# Mutating a helical minibinder against an Abi family protein

The target is an Abi family protein from Lachnospiraceae.

Target sequence: MQTPKKFSSFSDQVFWISDEKGIKIKDREYAEEMLRQIGYFPLMGGYKHLFRISNTKKYKVGTSFEEIVSLYKFDAELRELFFKYLLQIERQMRSLMSYYFTEMYGTVSICSH

Starting binder sequence: DLELARELAREVLRAFRRYEAEVAALSDDDDDDDDRRDRRDRFQAALDRVISSSPHRPFFRVLKQLIDAALDDDDDDDDD

The predicted pose of the binder on its target:
């Protein structure tokens, strides 16, 4: 089952970003690659509030697409760092719980011999 | 946990410095105070979003304090 949907090449997306939205594109090939790897909506929809003039759909003068990509990559790096450290916190909590269970229940078992 | 918060703060600041350098390299002109403030604000927004969606709020509150202190030291020490 296929639903109709609008097709836009990555080249068309780059053109739309520059002409329709007024966003600078300093490296077109890089922009096409980032759109291919990440997607239009995560990049253009996820961070628009941080780059637009308040209460408008106009972007701040001098906003570049590469700036938006840099923020996306930084945000992804933060999420990876936080996930890594949350796993370490969880492991330490499990180790502490296991230790206190063994102290409370394992001491009775060990001493009965 | 304080040692884990210090380690994470160092990694976060390293990532922020990389982001800051990457965006500064995109500028046609020298950075001004408004450009630096905008990057700091975007960093703070990203950090707050990740913290608010994470468990262990007391740990991440300490983390944010460590990061904020480190950023203040960098700014204040530039006064000569």
């Amino acid at each position: 089952m296929q639903t109709p949907k609008k097709f836009s090449s990555f080249s068309d997306q780059v053109f739309w970003i520059s002409d329709e939205k007024g966003i600078k594109i300093k490296d077109r090939e890089y922009a096409e690659e980032m759109l291919r790897q990440i997607g239009y909506f995560p990049l253009m929809g996820g961070y628009k509030h941080l780059f637009r003039i308040s209460n408008t759909k106009k972007y701040k003068v001098g906003t570049s697409f590469e700036e938006i990509v840099s923020l996306y990559k930084f945000d992804a790096e933060l999420r990876e760092l936080f996930f890594k450290y949350l796993l370490q916190i969880e492991r330490q909590m499990r180790s502490l719980m296991s230790y206190y269970f063994t102290e409370m229940y394992g001491t009775v078992s060990i001493c009965s011999h | 946990d304080l040692e884990l918060a210090r380690e994470l703060a160092r990694e976060v600041l390293r990532a922020f410095r990389r982001y800051e350098a990457e965006v500064a390299a995109l500028s046609d002109d020298d950075d001004d105070d408004d450009d630096r403030r905008d990057r700091r604000d975007r960093f703070q927004a990203a950090l707050d979003r990740v913290i608010s969606s994470s468990p262990h709020r007391p740990f991440f509150r300490v983390l944010k304090q460590l990061i904020d202190a480190a950023l203040d030291d960098d700014d204040d020490d530039d006064d000569d």

All structures and effects described here come from computation, and none from experiment.

## L4W

The starting design is the first incumbent, the best design so far against which a mutant is judged. L4W enlarges a leucine in the binder's first helix that rests on target Y85. Predicted binding is essentially unchanged, and L4 stays. The tryptophan lies against target I89 instead, apparently trading one nonpolar contact for another.

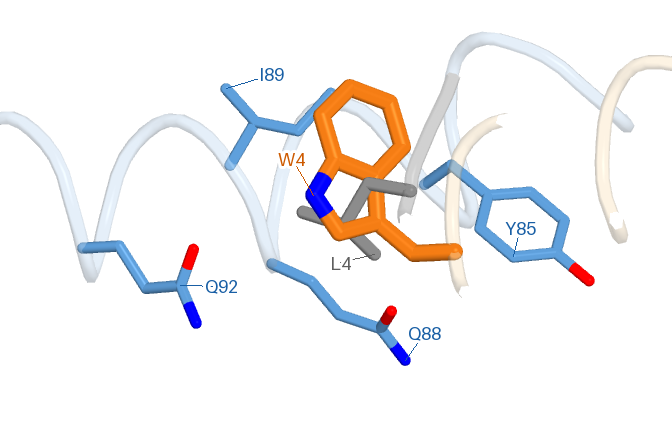
L4W with target Y85, Q88, I89 and Q92; in the close-ups, old side chains are gray, new ones orange and target residues blue. Dashes in these pictures mark polar contacts in a single prediction; the text follows the consensus of the predictions, so the two can differ.

## V12A

Further along helix 1, V12A trims a valine that contacts target L78. The mutant scores level with the incumbent and is set aside. Alanine only grazes target F74, L78 and L81, but binder F43 now reaches L78, which may compensate.

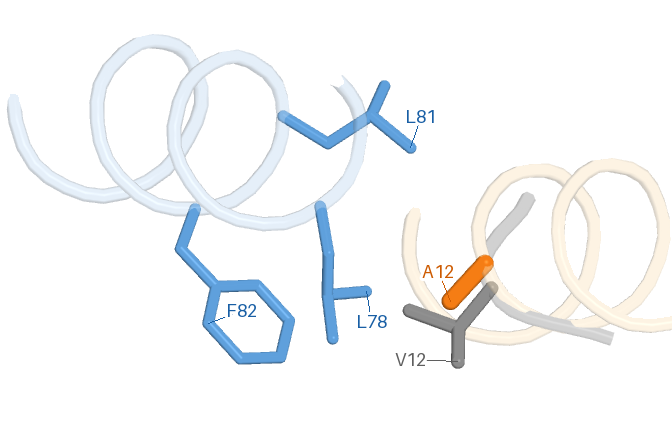
V12A beside target L78, L81 and F82.

## S54D

Binder S54, in the loop after helix 2, brushes target F82 and L86. Replacing it with aspartate makes no real difference to predicted binding, so serine remains. The aspartate finds no lasting partner, and the serine probably had little to lose.

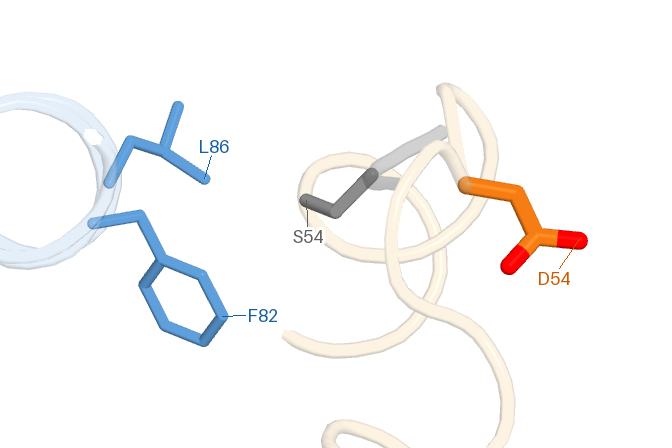
S54D near target F82 and L86.

## F16R

F16R puts a charged, flexible side chain in place of a helix 1 phenylalanine that lies against target F74. Predicted binding is stronger, and this mutant becomes the incumbent. Arginine itself makes only glancing contact with F74, while binder A46 gains contact with that ring and binder V50 with target R79. Removing the bulky phenylalanine may let helix 2 settle closer.

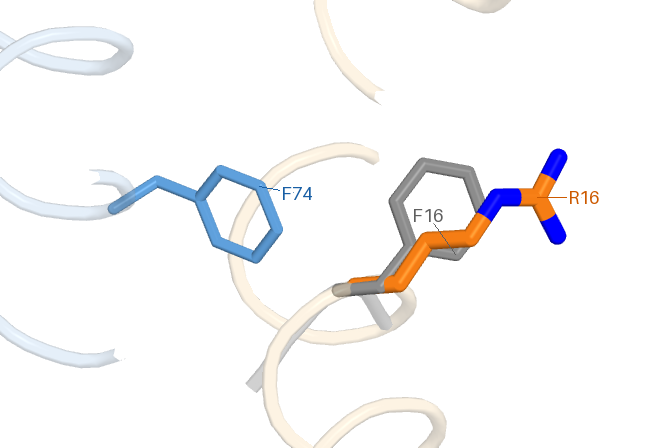
F16R next to target F74.

## D28E

D28, in the loop after helix 1, forms a salt bridge with target K26. D28E lengthens it by a methylene. The mutant scores about the same and is not kept. Glutamate holds no steady contact, suggesting that this peripheral charge pair is worth little.

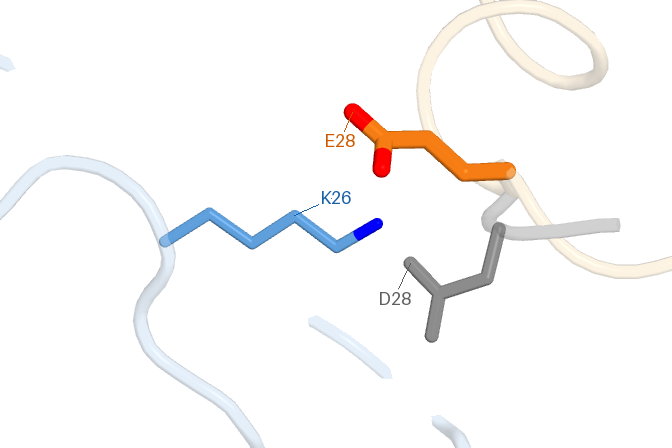
D28E and target K26.

## A15V

A15V adds bulk where helix 1 meets target F74 and E77. The change is expected to hurt, and alanine is retained. Valine touches the same residues, but on helix 2, A45 loses target L50 and A46 loses F74. A branched side chain in this close approach probably nudges the binder out of position.

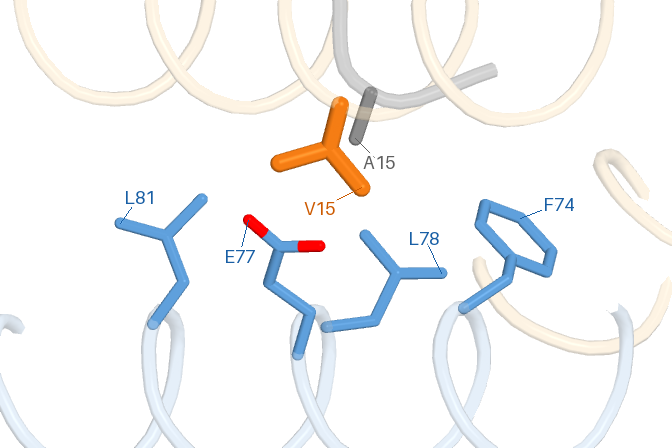
A15V among target F74, E77, L78 and L81.

## L26A and D38E

Binder L26, at the end of helix 1, lies against target K26, E66 and E67 and makes a backbone hydrogen bond to K26. Binder D38, on helix 2, pairs with target K60. With L26A and D38E together, predicted binding is much weaker, and both are discarded.

Alanine keeps the hydrogen bond but loses the packing, whereas glutamate preserves the salt bridge. Binder R42 also loses its bridge to target E67. The missing leucine is the likelier cause, though neither mutation is tested alone.

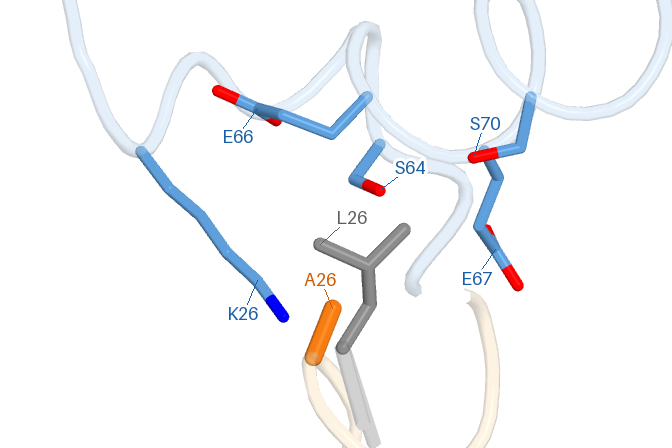
L26A with target K26, S64, E66, E67 and S70.

## H56Y and F59Y

H56, in the binder loop before helix 3, touches target L86, I89 and M93, and F59, on helix 3, touches I89. This mutant turns both into tyrosine. It scores below the incumbent and is dropped.

Y56 retains only L86, Y59 has no stable contact, and binder P55 comes away from L86. The larger, hydroxyl-bearing rings may fit this nonpolar patch poorly, but their separate effects are unknown.

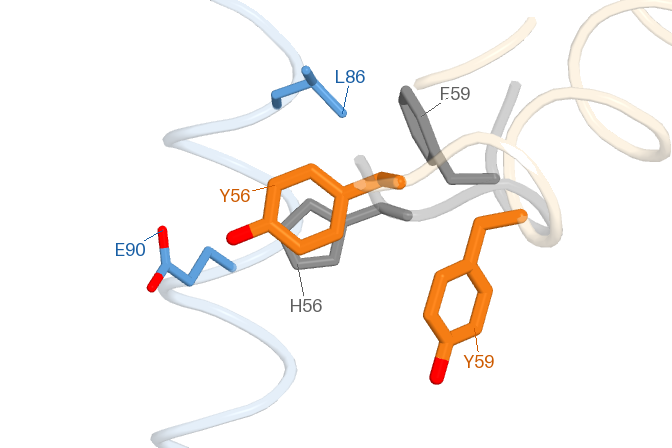
H56Y and F59Y near target L86 and E90, with the old binder superimposed on the new pose.

## L47M

L47M exchanges a helix 2 leucine that presses on target F82 for a longer, unbranched side chain. Weaker binding is predicted, so leucine stays. Methionine reaches target L78 as well as F82, so the contacts do not explain the loss. Its flexibility may cost more than the added reach returns.

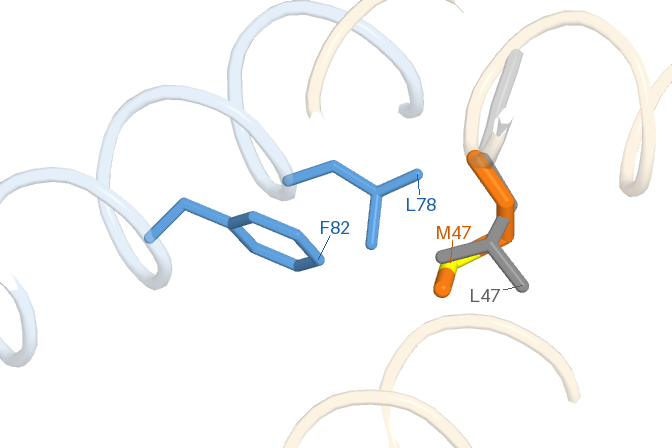
L47M against target L78 and F82.

## R18A

R18 on helix 1 makes a salt bridge with target E77, and R18A removes the charge. Predicted binding holds steady, leaving the incumbent in place. Alanine makes no persistent contact, so the bridge seems dispensable, as often happens when water competes for both charges.

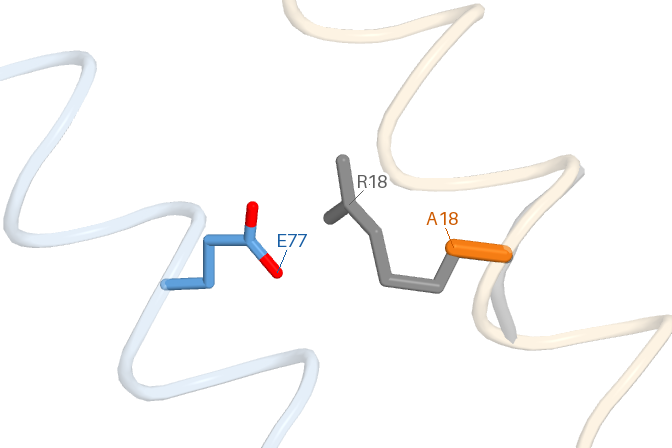
R18A opposite target E77.

## A46L

On helix 2, A46L enlarges an alanine that touches target F74. The mutation is expected to help and is carried forward. Leucine spans target L71, F74 and D75, and binder R16 now rests on F74 too. The likely gain comes from filling space that alanine left open, burying more nonpolar surface.

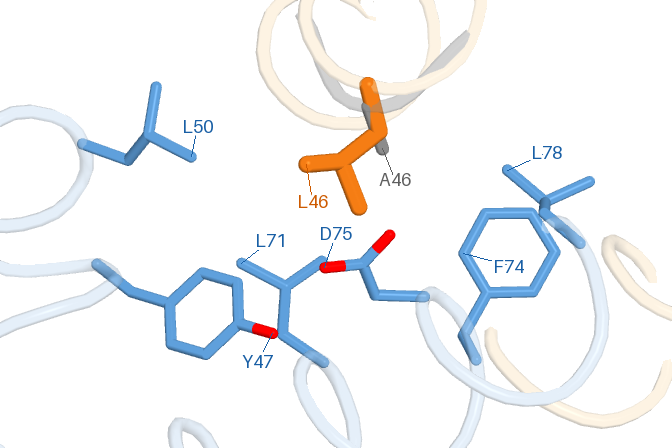
A46L among target Y47, L50, L71, F74, D75 and L78.

## E7M and R18Y

This mutant replaces two charged residues on helix 1: E7, which leans on target Y85, becomes methionine, and R18, the partner of target E77, becomes tyrosine. It scores on a par with the incumbent, and neither mutation is adopted.

Methionine keeps the Y85 contact, tyrosine finds no regular partner, and binder E11 gains polar bonds to target K84 and Y85. As with R18A, the bridge to E77 appears expendable.

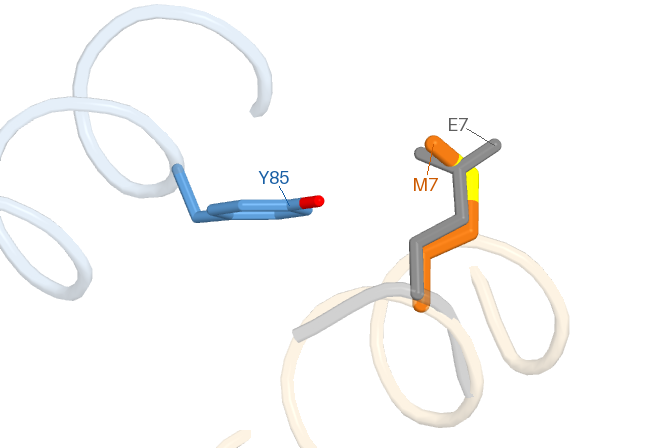
E7M beside target Y85.

## A15P and L47V

A15P puts proline in helix 1, where alanine meets target F74 and E77, while L47V shortens the helix 2 leucine on target F82. The pair scores far below the incumbent and is rejected.

Proline keeps F74 but loses E77, and valine scarcely reaches target L78 or F82. Proline lacks the amide hydrogen needed for helical bonding and may distort the helix, while valine probably leaves a gap. Either or both could be responsible.

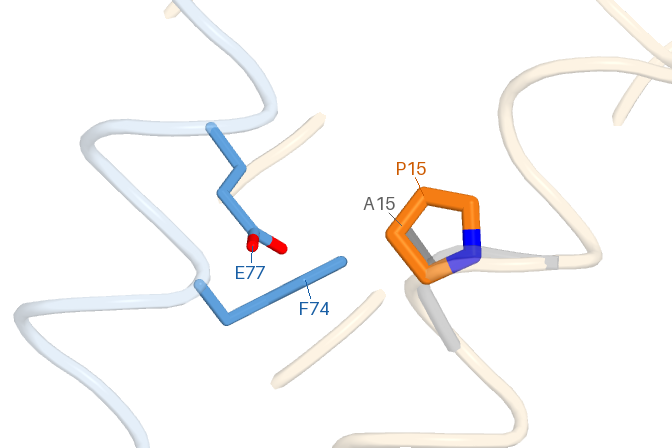
A15P with target F74 and E77.

## V12I and V50L

Two binder valines each grow by a carbon: V12, on target L78, becomes isoleucine, and V50, on target F82, becomes leucine. The mutant scores above the incumbent and replaces it.

I12 still contacts L78, while the new leucine covers target L78, R79 and F82. Binder L46 also reaches L78, and binder E11 gains a salt bridge to target K84 and a hydrogen bond to Y85. Fuller packing around L78 is a plausible reason, but the credit cannot be divided between the mutations.

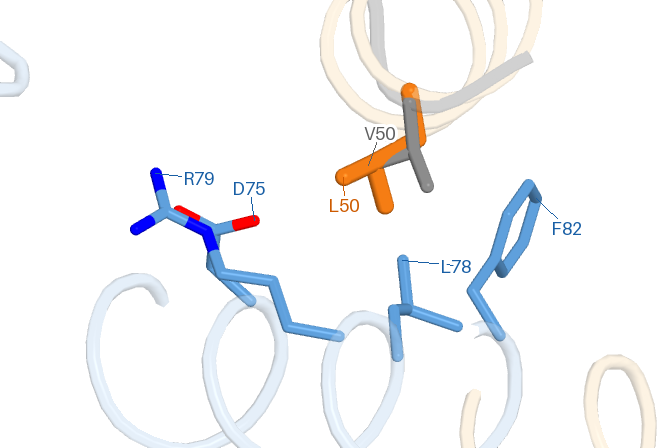
V50L with target D75, L78, R79 and F82.

## L4W on the updated incumbent

Binder L4 now touches target Y85 and Q88, and tryptophan is tried again. Predicted binding is much the same, so leucine is kept. W4 again shifts to target I89, while binder H56 loses that residue, suggesting that contacts are merely redistributed.

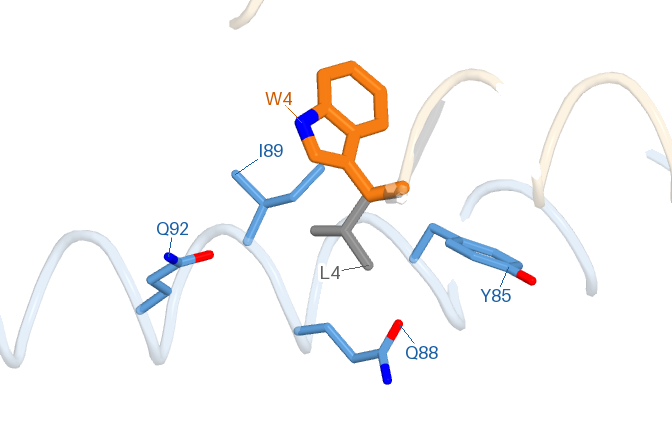
L4W on the updated incumbent, with target Y85, Q88, I89 and Q92.

## L8I

L8 on helix 1 sits against target L81 and Y85. L8I keeps its size but moves the branch nearer the backbone. Predicted binding weakens, and the incumbent stands. Isoleucine holds Y85 but loses L81, so leucine's shape seems necessary to span both.

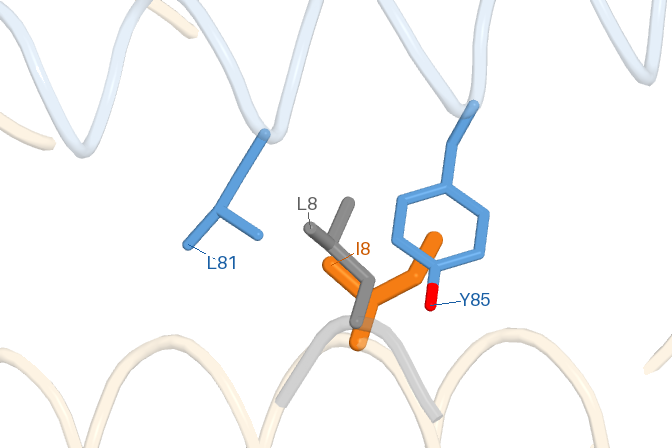
L8I beside target L81 and Y85.

## S54M

S54M offers a long nonpolar side chain where the binder's loop serine skims target F82 and L86. The mutation is expected neither to help nor to hurt, and is left out. Methionine does pack against both residues, yet fares like aspartate, so this position appears to contribute little.

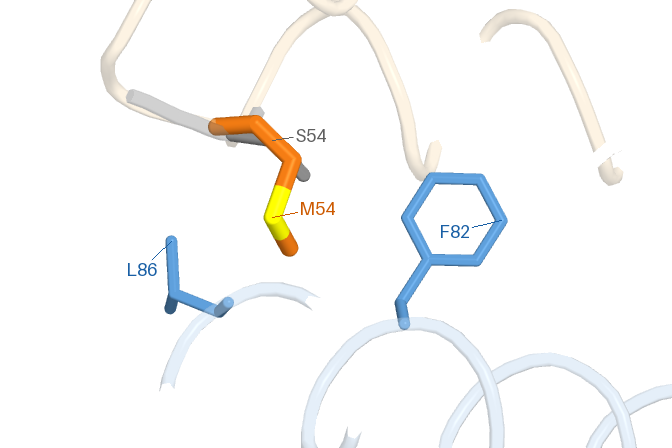
S54M against target F82 and L86.

## The resulting design

The best design carries V12I, F16R, A46L and V50L. It scores far above the starting design, and its interface is predicted with confidence.

Final binder sequence: DLELARELAREILRARRRYEAEVAALSDDDDDDDDRRDRRDRFQALLDRLISSSPHRPFFRVLKQLIDAALDDDDDDDDD

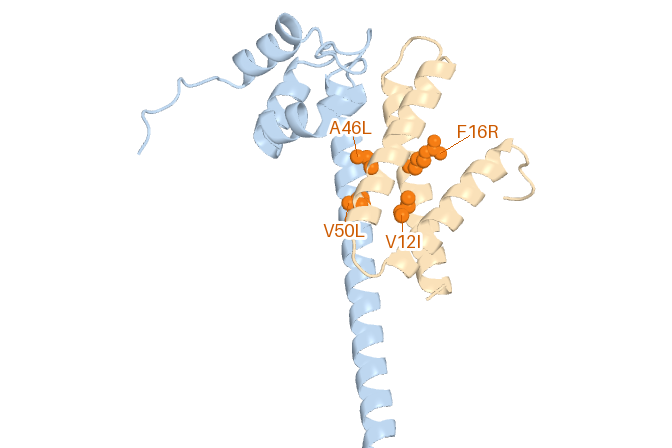
The final complex, with the target pale blue, the binder pale orange and side chains that differ from the start as orange spheres.

## What this target wants

The predictions favor close-fitting nonpolar coverage of the target's helical surface at L71, F74, L78, L81, F82 and Y85. On binder helix 2, that means leucine at 46 and 47, and leucine at 50 together with isoleucine at 12 on helix 1. Helix 1 also does best with leucine at 8, a small alanine at 15, and arginine rather than phenylalanine at 16.

At the ends of the interface, the models support keeping binder L26 against target E66 and E67, and binder H56 and F59 against target I89, though this evidence comes from double mutants. Binder Y19, R42, F43 and F60 also make contacts in both the starting and final designs but are never varied.

Binder positions 4, 7, 18, 28 and 54 tolerate the changes tried, and the salt bridges from 18 and 28 add little to predicted binding. The changes to avoid are extra bulk at 15, probably proline within helix 1, and replacements for leucine at 8 or 47, where even a similarly sized side chain is expected to hurt.